# A helical minibinder against a Dermacoccus DUF1877 family protein

The site on this DUF1877 family protein from Dermacoccus mixes two kinds of chemistry. Leucine and aromatic side chains offer surface that can be shielded from water, while the aspartates and glutamates among them are costly to bury without a polar partner. A binder has to accommodate both, and here that task falls to a 63-residue minibinder.

Target sequence: MALQIDYFAAASDDEAAALVNLETGVRSIPFDDESDAPAVEYDVVPSQVVDPGLALGYLNELLTGVPVEEFVTNGWPALVATSDDEQKFVLQVDPGFVALMSTREGPFDDLAAQWAAVEAPEDADEWDADPRELGEFLAQFVALALTAGDEGKHVYCWLWP

Starting binder sequence: SVEEFLEEVLRRIEGMGRSPLADMVMDALVKIAENPDLSDREKILTILILYMIYIRRYERRRQ

Predicted structure:
């Protein structure tokens, strides 16, 4: 079973928390069953491999030199909400990381290759992420981070492990 | 309790084999459990989330 991860921007923890009980992720926002009103639309960066802790932690280490352990312990993405069934979560992505990403410019091919390779040579635990998919993620996430900054919003993650 | 849950998670990670990643994740889980800014519920859920992220990485690598 793969992770289902949706990154999105919201103006507040309360707005982001309201999405935690979605069954199919933020990207698949349903009609409101109770009113037939259109659901709120979000620009979503989806992934099955880029989690907000380890994957983003390694990328942050590549860019800043801050060890992944520090990233996941000193501001571990704040738990914003837990679903009623306790299987889905909304986390806030580290604001410092979001700000850093908002300043990045493409092309992302070299960074994606470096990111994909971060565990390979000296660690038996290979991260088998496709560099092309990581490059596509980077382009989308940078755009999300930039838009969030321009609109005074934060970046969140809807996570179904 | 947080301590009992942490111990079980650490045993499971170690049982899947040692690696630099496993060692780092186990150290991070201990630090999360010791974080005074988190409630017991927040500790348990954060530990569970990091553990599930690790398990999914491990499962992908084995394929």
């Amino acid at each position: 079973m793969a992770l289902q991860i949706d990154y999105f921007a919201a103006a507040s923890d309360d707005e982001a928390a309201a999405l935690v009980n979605l069954e199919t992720g933020v990207r698949s926002i349903p009609f409101d069953d109770e009113s037939d009103a259109p659901a709120v639309e979000y620009d979503v960066v989806p992934s099955q491999v880029v989690d907000p802790g380890l994957a983003l932690g390694y990328l942050n280490e590549l860019l800043t030199g801050v060890p992944v352990e520090e990233f996941v312990t000193n501001g571990w993405p704040a738990l914003v909400a837990t679903s009623d069934d306790e299987q889905k979560f909304v986390l806030q992505v580290d604001p410092g990381f979001v700000a850093l990403m908002s300043t990045r410019e493409g092309p992302f091919d070299d960074l994606a290759a470096q990111w994909a390779a971060v565990e390979a040579p000296e660690d038996a635990d290979e991260w088998d992420a496709d560099p092309r998919e990581l490059g596509e993620f980077l382009a989308q996430f940078v755009a999300l981070a930039l838009t969030a900054g321009d609109e005074g919003k934060h970046v969140y993650c809807w996570l179904w492990p | 309790s947080v301590e009992e849950f942490l111990e079980e998670v650490l045993r499971r990670i170690e049982g899947m084999g040692r690696s630099p990643l496993a060692d780092m994740v186990m150290d991070a889980l201990v630090k999360i459990a010791e974080n005074p800014d988190l409630s017991d519920r927040e500790k348990i859920l954060t530990i569970l989330i990091l553990y599930m992220i690790y398990i999914r990485r491990y499962e992908r690598r084995r394929q």

All structures are computed, and each replacement's effect is inferred from a model's assessment of the interface, with nothing measured.

In the starting model, binder helix 3 lies across target Leu54, Trp76, Phe89 and Leu91, while helix 2 meets target Tyr58, Val68 and Glu69. Each variant is made from the parent sequence, meaning the best design so far, and is compared with it.

## The two contact helices

The first variant combines S19D, A22K, A28K and R57I, and is predicted to impair binding severely. In the parent, binder Arg57 lies against target Leu54, Tyr58 and Trp127 and forms a salt bridge with Glu119. Binder Ser19 hydrogen-bonds to target Asp125, binder Ala28 grazes the target, and binder Ala22 has no lasting contact. The variant cannot be placed reliably on the target. Isoleucine cannot supply the salt bridge, a plausible cost, but any of the four replacements could contribute.

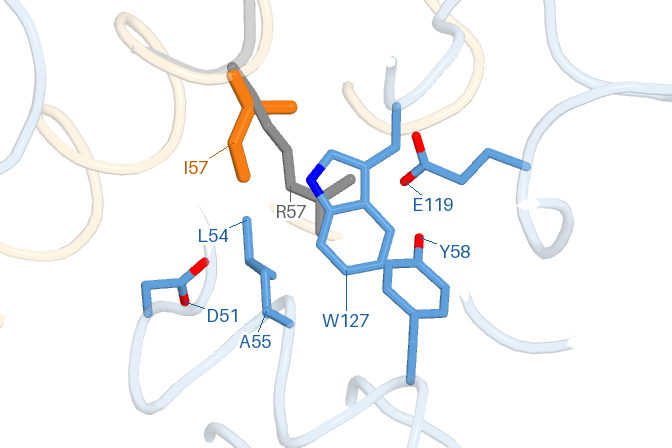
R57I, with the variant overlaid on the parent's pose, showing the old side chain in gray, the new one in orange, and target residues including Leu54, Tyr58 and Glu119 in blue. In every panel, a dashed line is a polar contact in that particular model; a bond that most other predictions lack is treated as absent in the text.

Together, P20N, D27L, I53V and R61K are predicted to be harmful. Binder Val53 keeps isoleucine's target partners, Asp51, Leu54 and Trp76. Binder Asn20 exchanges proline's packing against target Asp123 for hydrogen bonds to Glu122 and Asp123, and binder Leu27 rests against target Glu69. Two salt bridges disappear, from binder position 61 to target Asp125 and from binder Lys31 to target Glu69. Their loss may outweigh the new hydrogen bonds, though the individual effects cannot be separated.

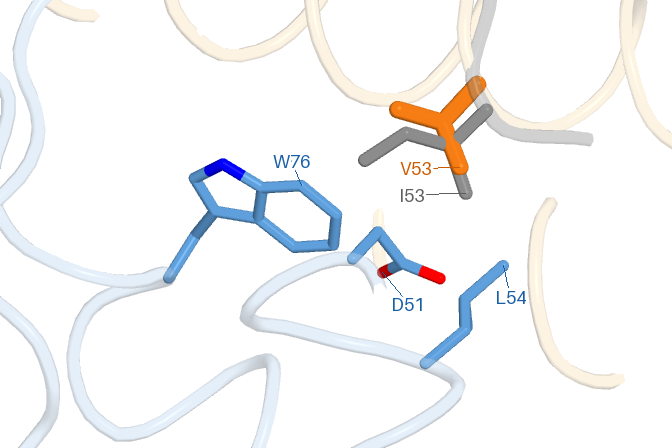
I53V beside target Asp51, Leu54 and Trp76.

With R57P alone, the binder is predicted to bind far more weakly, and no dependable pose emerges. Proline removes the charge that pairs with target Glu119 and the long chain that covers Leu54 and Tyr58. It also lacks the backbone NH needed for helical hydrogen bonding, so the damage may reflect distortion of helix 3 as well as lost contacts.

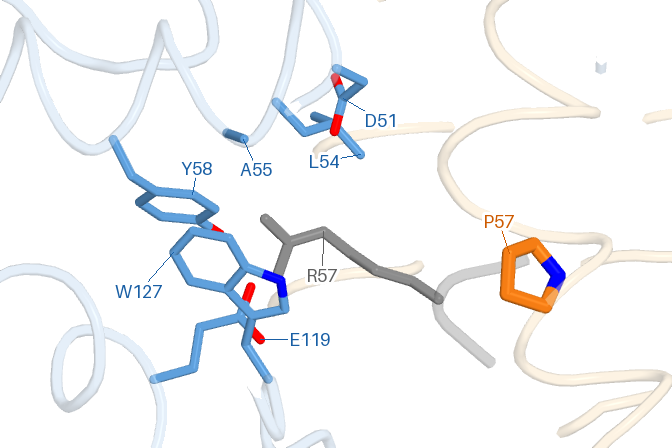
R57P overlaid on the parent's pose, among target residues including Leu54, Tyr58, Glu119 and Trp127.

## Around target Val68 and Glu69

D27R is predicted to improve binding. Binder Asp27 holds a negative charge close to target Glu69, whereas arginine lies along that glutamate and forms a salt bridge with it. Turning a repulsion into an attraction is the likely source of the gain, and Arg27 enters the parent sequence.

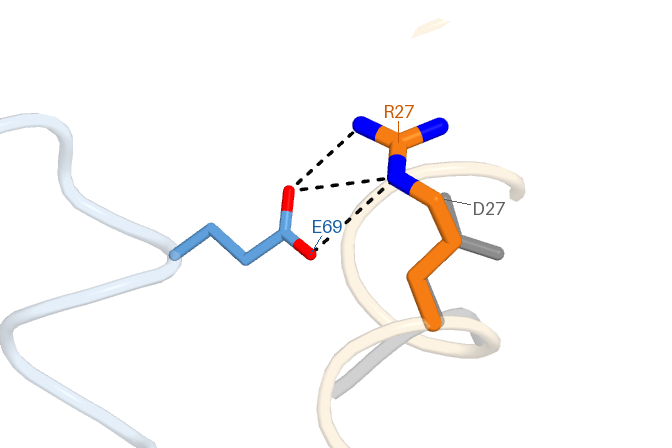
D27R next to target Glu69.

R27K is predicted to impair binding. Lysine retains the salt bridge to target Glu69 but loses arginine's packing against it, and a new hydrogen bond from binder Arg56 to the backbone of target Pro161 does not make up the difference. Positive charge thus seems to be only part of arginine's contribution, with its broad, flat guanidinium group perhaps offering a better surface. Arg27 stays.

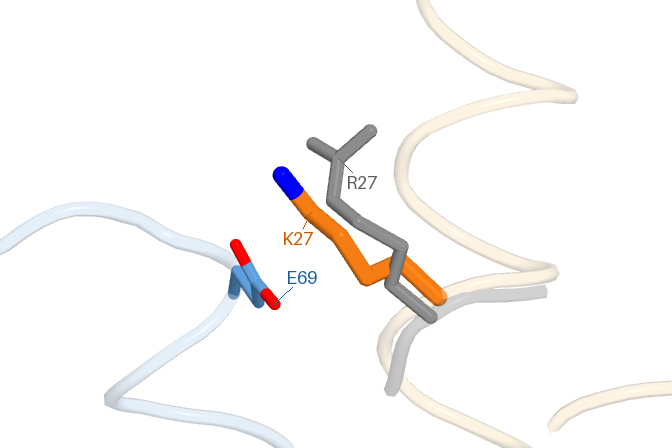
R27K with target Glu69.

A variant carrying G15A, M24L, M52L and I55V is predicted to bind more tightly. Both leucines keep the target partners of the methionines they replace: Val68 and Glu69 for position 24, and Pro161 for position 52. Binder positions 15 and 55 have no persistent target contact before or after. Elsewhere, binder Leu21 recovers a contact with target Tyr58 seen in the starting model.

These contacts do little to explain the gain. Alanine favors a helix more than glycine does and might steady helix 1, but no single replacement can be credited. All four are carried forward.

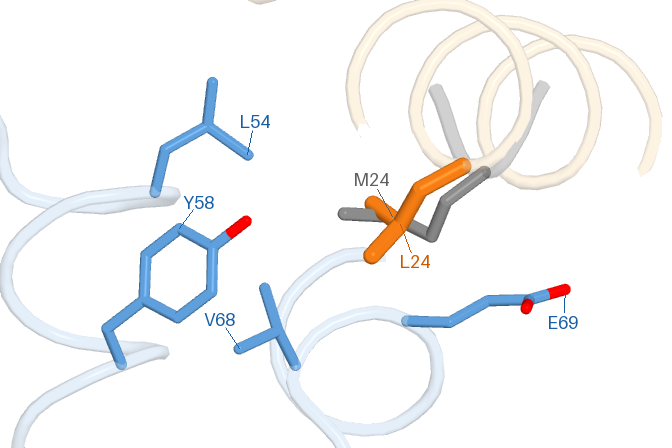
M24L among target Leu54, Tyr58, Val68 and Glu69.

## Along helix 2

L21E is predicted to be helpful. Binder Leu21 simply rests against target Tyr58, while glutamate keeps that contact, adds a hydrogen bond to the tyrosine and also touches target Leu54. Its methylene groups can pack while its carboxylate accepts a bond from the phenolic hydroxyl, which may explain why an acid suits this spot on an acidic target. Elsewhere, binder Arg61 gains contact with target Pro121, and binder Arg57 loses contact with target Trp127. Glu21 joins the parent sequence.

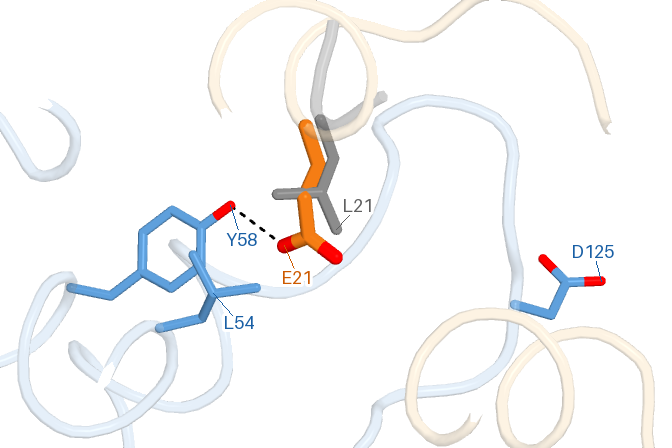
L21E with target Leu54, Tyr58 and Asp125.

At the same position, E21V is predicted to be very harmful. Valine only brushes target Tyr58, Glu119 and Asp123, giving up both the hydrogen bond and the packing against Leu54. Helix 3 contacts also change: binder Arg57 and Arg61 pick up target Trp127 and Asp125, respectively, while binder Arg60 leaves target Val49. Taken together, leucine, glutamate and valine suggest that this position needs enough length to reach the tyrosine and benefits further from a polar tip.

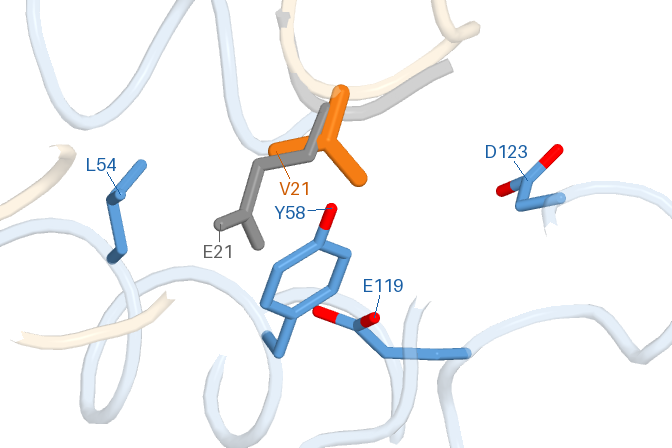
E21V with target Leu54, Tyr58, Glu119 and Asp123.

The I32W variant is predicted to bind much more weakly. Binder Ile32 makes only glancing contact with target Val72 and Thr73, and tryptophan finds no stable partner on the target at all. The pose shifts, and binder Glu21 loses its packing against target Leu54. The bulky ring may act indirectly, by disturbing how the binder's helices sit together.

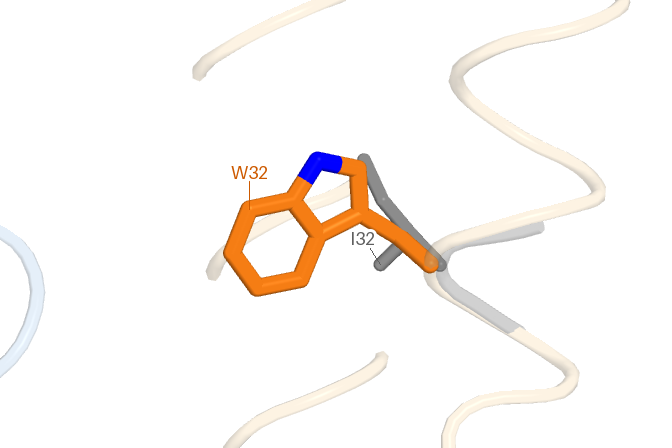
I32W, with the parent binder overlaid on the new pose and no target residue near enough to draw.

## Helix 3, from the target's N terminus to Trp76

R56L is predicted to impair binding. Binder Arg56 lies against target Met1 and Leu3 and donates a hydrogen bond to the Met1 backbone. Leucine touches target Leu3 and Pro161 but loses both interactions with Met1. Nonpolar contact alone appears to be a poor substitute for arginine's reach and hydrogen bonding.

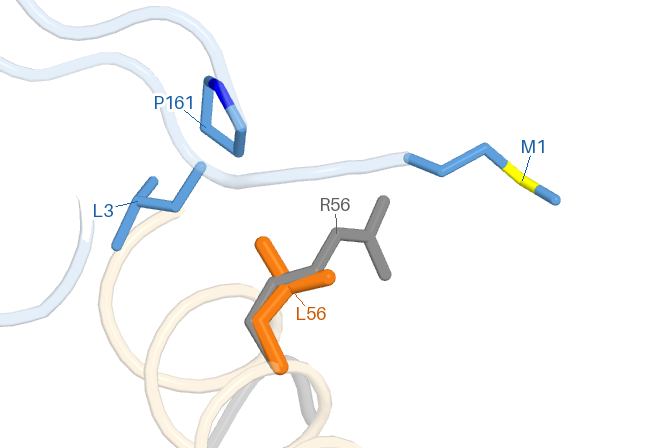
R56L near target Met1, Leu3 and Pro161.

L50D is predicted to be strongly harmful. Binder Leu50 nestles against target Leu54 and Trp76, whereas aspartate holds no consistent contact. The losses extend to both contact helices, as binder Ile53 no longer packs against target Leu54, nor binder Glu21 against target Tyr58. A short, charged side chain probably cannot repay the cost of shedding water on this hydrophobic patch.

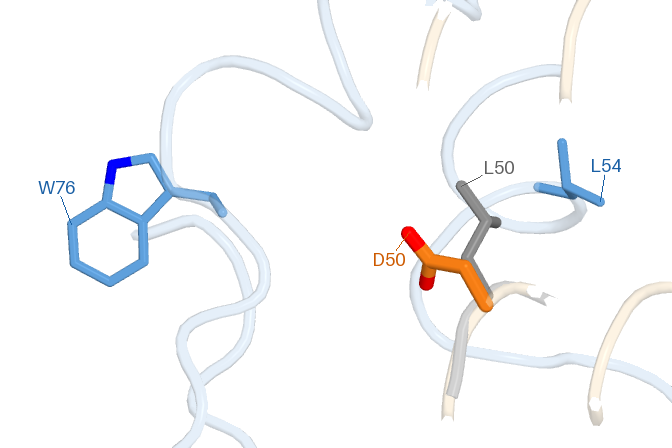
L50D with target Leu54 and Trp76.

## Target Leu54 and the surrounding rim

The combination of L24W, I49M, L52F and R60Y is predicted to impair binding greatly. Binder Trp24 extends beyond leucine's contact with target Val68 to Leu54, Glu69 and Val72, and hydrogen-bonds to Tyr58. Binder Met49 adds target Trp76 and Leu159 to its existing partners, Phe89 and Leu91, while binder Phe52 stays on target Pro161.

Against these additions, binder Tyr60 keeps target Val49 but loses arginine's packing and backbone hydrogen bond with target Asp128. Binder Glu21 stops packing against target Leu54 and Tyr58, and binder Val25 also leaves Leu54. The tryptophan may be displacing its neighbors from useful positions, although this variant does not isolate it.

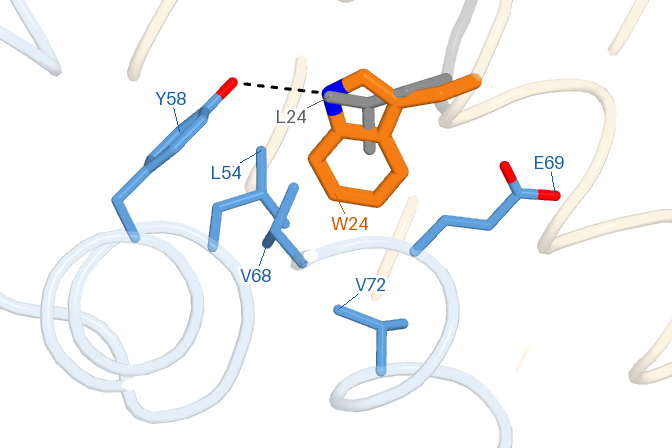
L24W among target Leu54, Tyr58, Val68, Glu69 and Val72.

With V25D, R57V, E59D and R60H, the binder is predicted to bind far more weakly. In the parent, binder Val25 touches target Leu54, and binder Arg57 pairs with target Asp51 and Glu119 while covering Leu54 and Tyr58. Binder Arg60 engages target Val49 and Asp128, and binder Glu59 only skims target Met1. The variant's placement is too uncertain to assign new contacts. Introducing an acid beside a leucine and removing the salt bridges are both plausible causes.

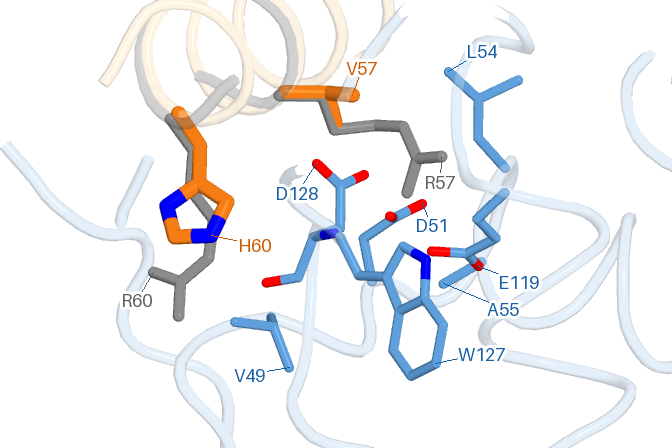
R57V and R60H overlaid on the parent's pose, with target residues including Val49, Asp51, Glu119 and Asp128.

L24M, which restores the starting residue, is predicted to be harmless, with essentially no change in binding. Methionine reaches target Leu54 and Glu69 as well as leucine's partner Val68, while binder Glu21 loses contact with target Leu54. These changes may offset each other. The result also suggests that M24L alone does not account for the earlier gain, although the surrounding sequence now differs. The parent keeps Leu24.

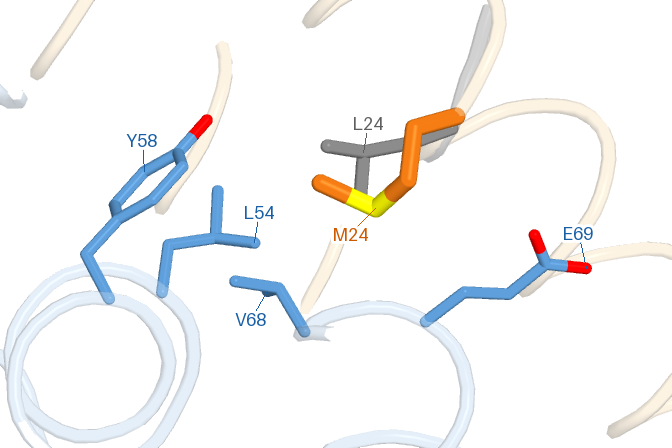
L24M with target Leu54, Tyr58, Val68 and Glu69.

L52S is predicted to be neutral. Serine touches target Pro161, as leucine does, despite being smaller and polar. This contact apparently does not depend on a large hydrophobic side chain. With no advantage to the replacement, binder Leu52 is retained.

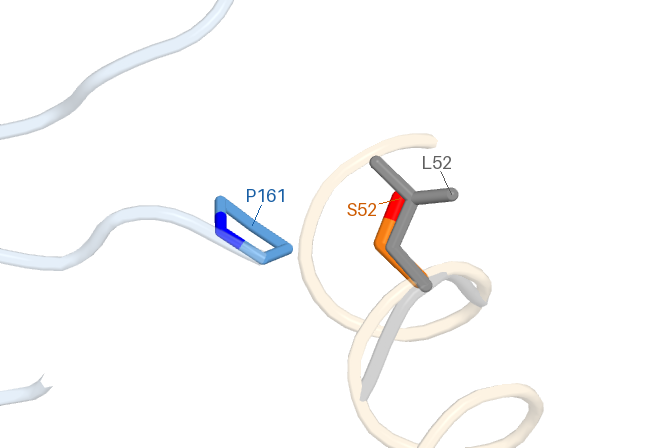
L52S beside target Pro161.

V25E is predicted to impair binding severely. Binder Val25 sits against target Leu54, and with glutamate there the model finds no trustworthy arrangement for the complex. The likely problem is a carboxylate forced into a nonpolar environment, which would also fit the variant containing V25D. Binder Glu21 borders the same leucine, but it has a hydrogen-bonding partner in target Tyr58 that position 25 may lack.

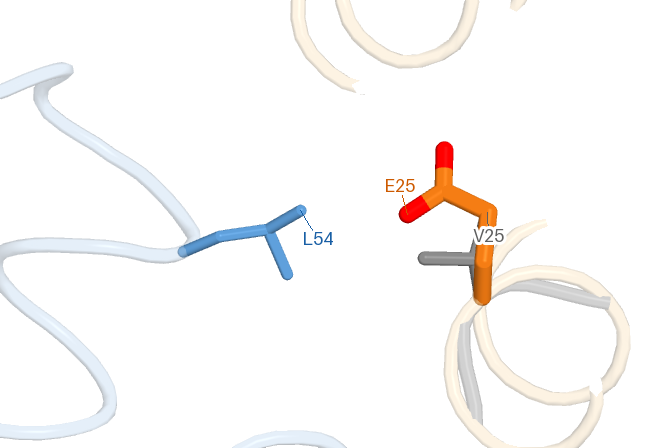
V25E overlaid on the parent's pose, next to target Leu54.

## The interface as a whole

The best design is the parent sequence established by L21E, carrying G15A, L21E, M24L, D27R, M52L and I55V. It is predicted to bind far more tightly than the starting design, and its interface is modelled with confidence.

Final binder sequence: SVEEFLEEVLRRIEAMGRSPEADLVMRALVKIAENPDLSDREKILTILILYLIYVRRYERRRQ

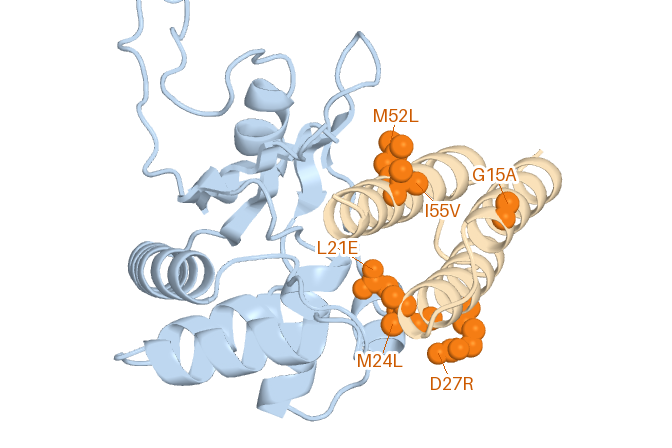
The final complex, with the target in pale blue, the binder in pale orange and the side chains that differ from the start as orange spheres.

The predictions favor a hydrophobic center, with binder Val25 and Leu50 covering target Leu54 and binder Leu50 also meeting target Trp76. Binder Leu45, Ile49 and Ile53 extend this surface toward target Leu79, Phe89, Leu91 and Leu159, though their individual contributions are untested. Binder position 24 accepts leucine or methionine, and position 52 tolerates leucine or serine.

Around that center, the predictions favor long polar side chains that both pack and meet a specific partner. These are glutamate at binder position 21 for target Tyr58, arginine at 27 for target Glu69, and arginine at 56 for the target's Met1 backbone. Binder Arg57, paired with target Asp51 and Glu119, also looks worth keeping, although it is only ever replaced by proline or alongside other changes. Binder Lys31, Arg60 and Arg61 complete the modelled polar rim.

The predictions disfavor acids at binder positions 25, 27 and 50, valine at 21, leucine at 56, proline at 57 and tryptophan at 32. They also suggest caution with larger side chains that gain contacts at the expense of their neighbors.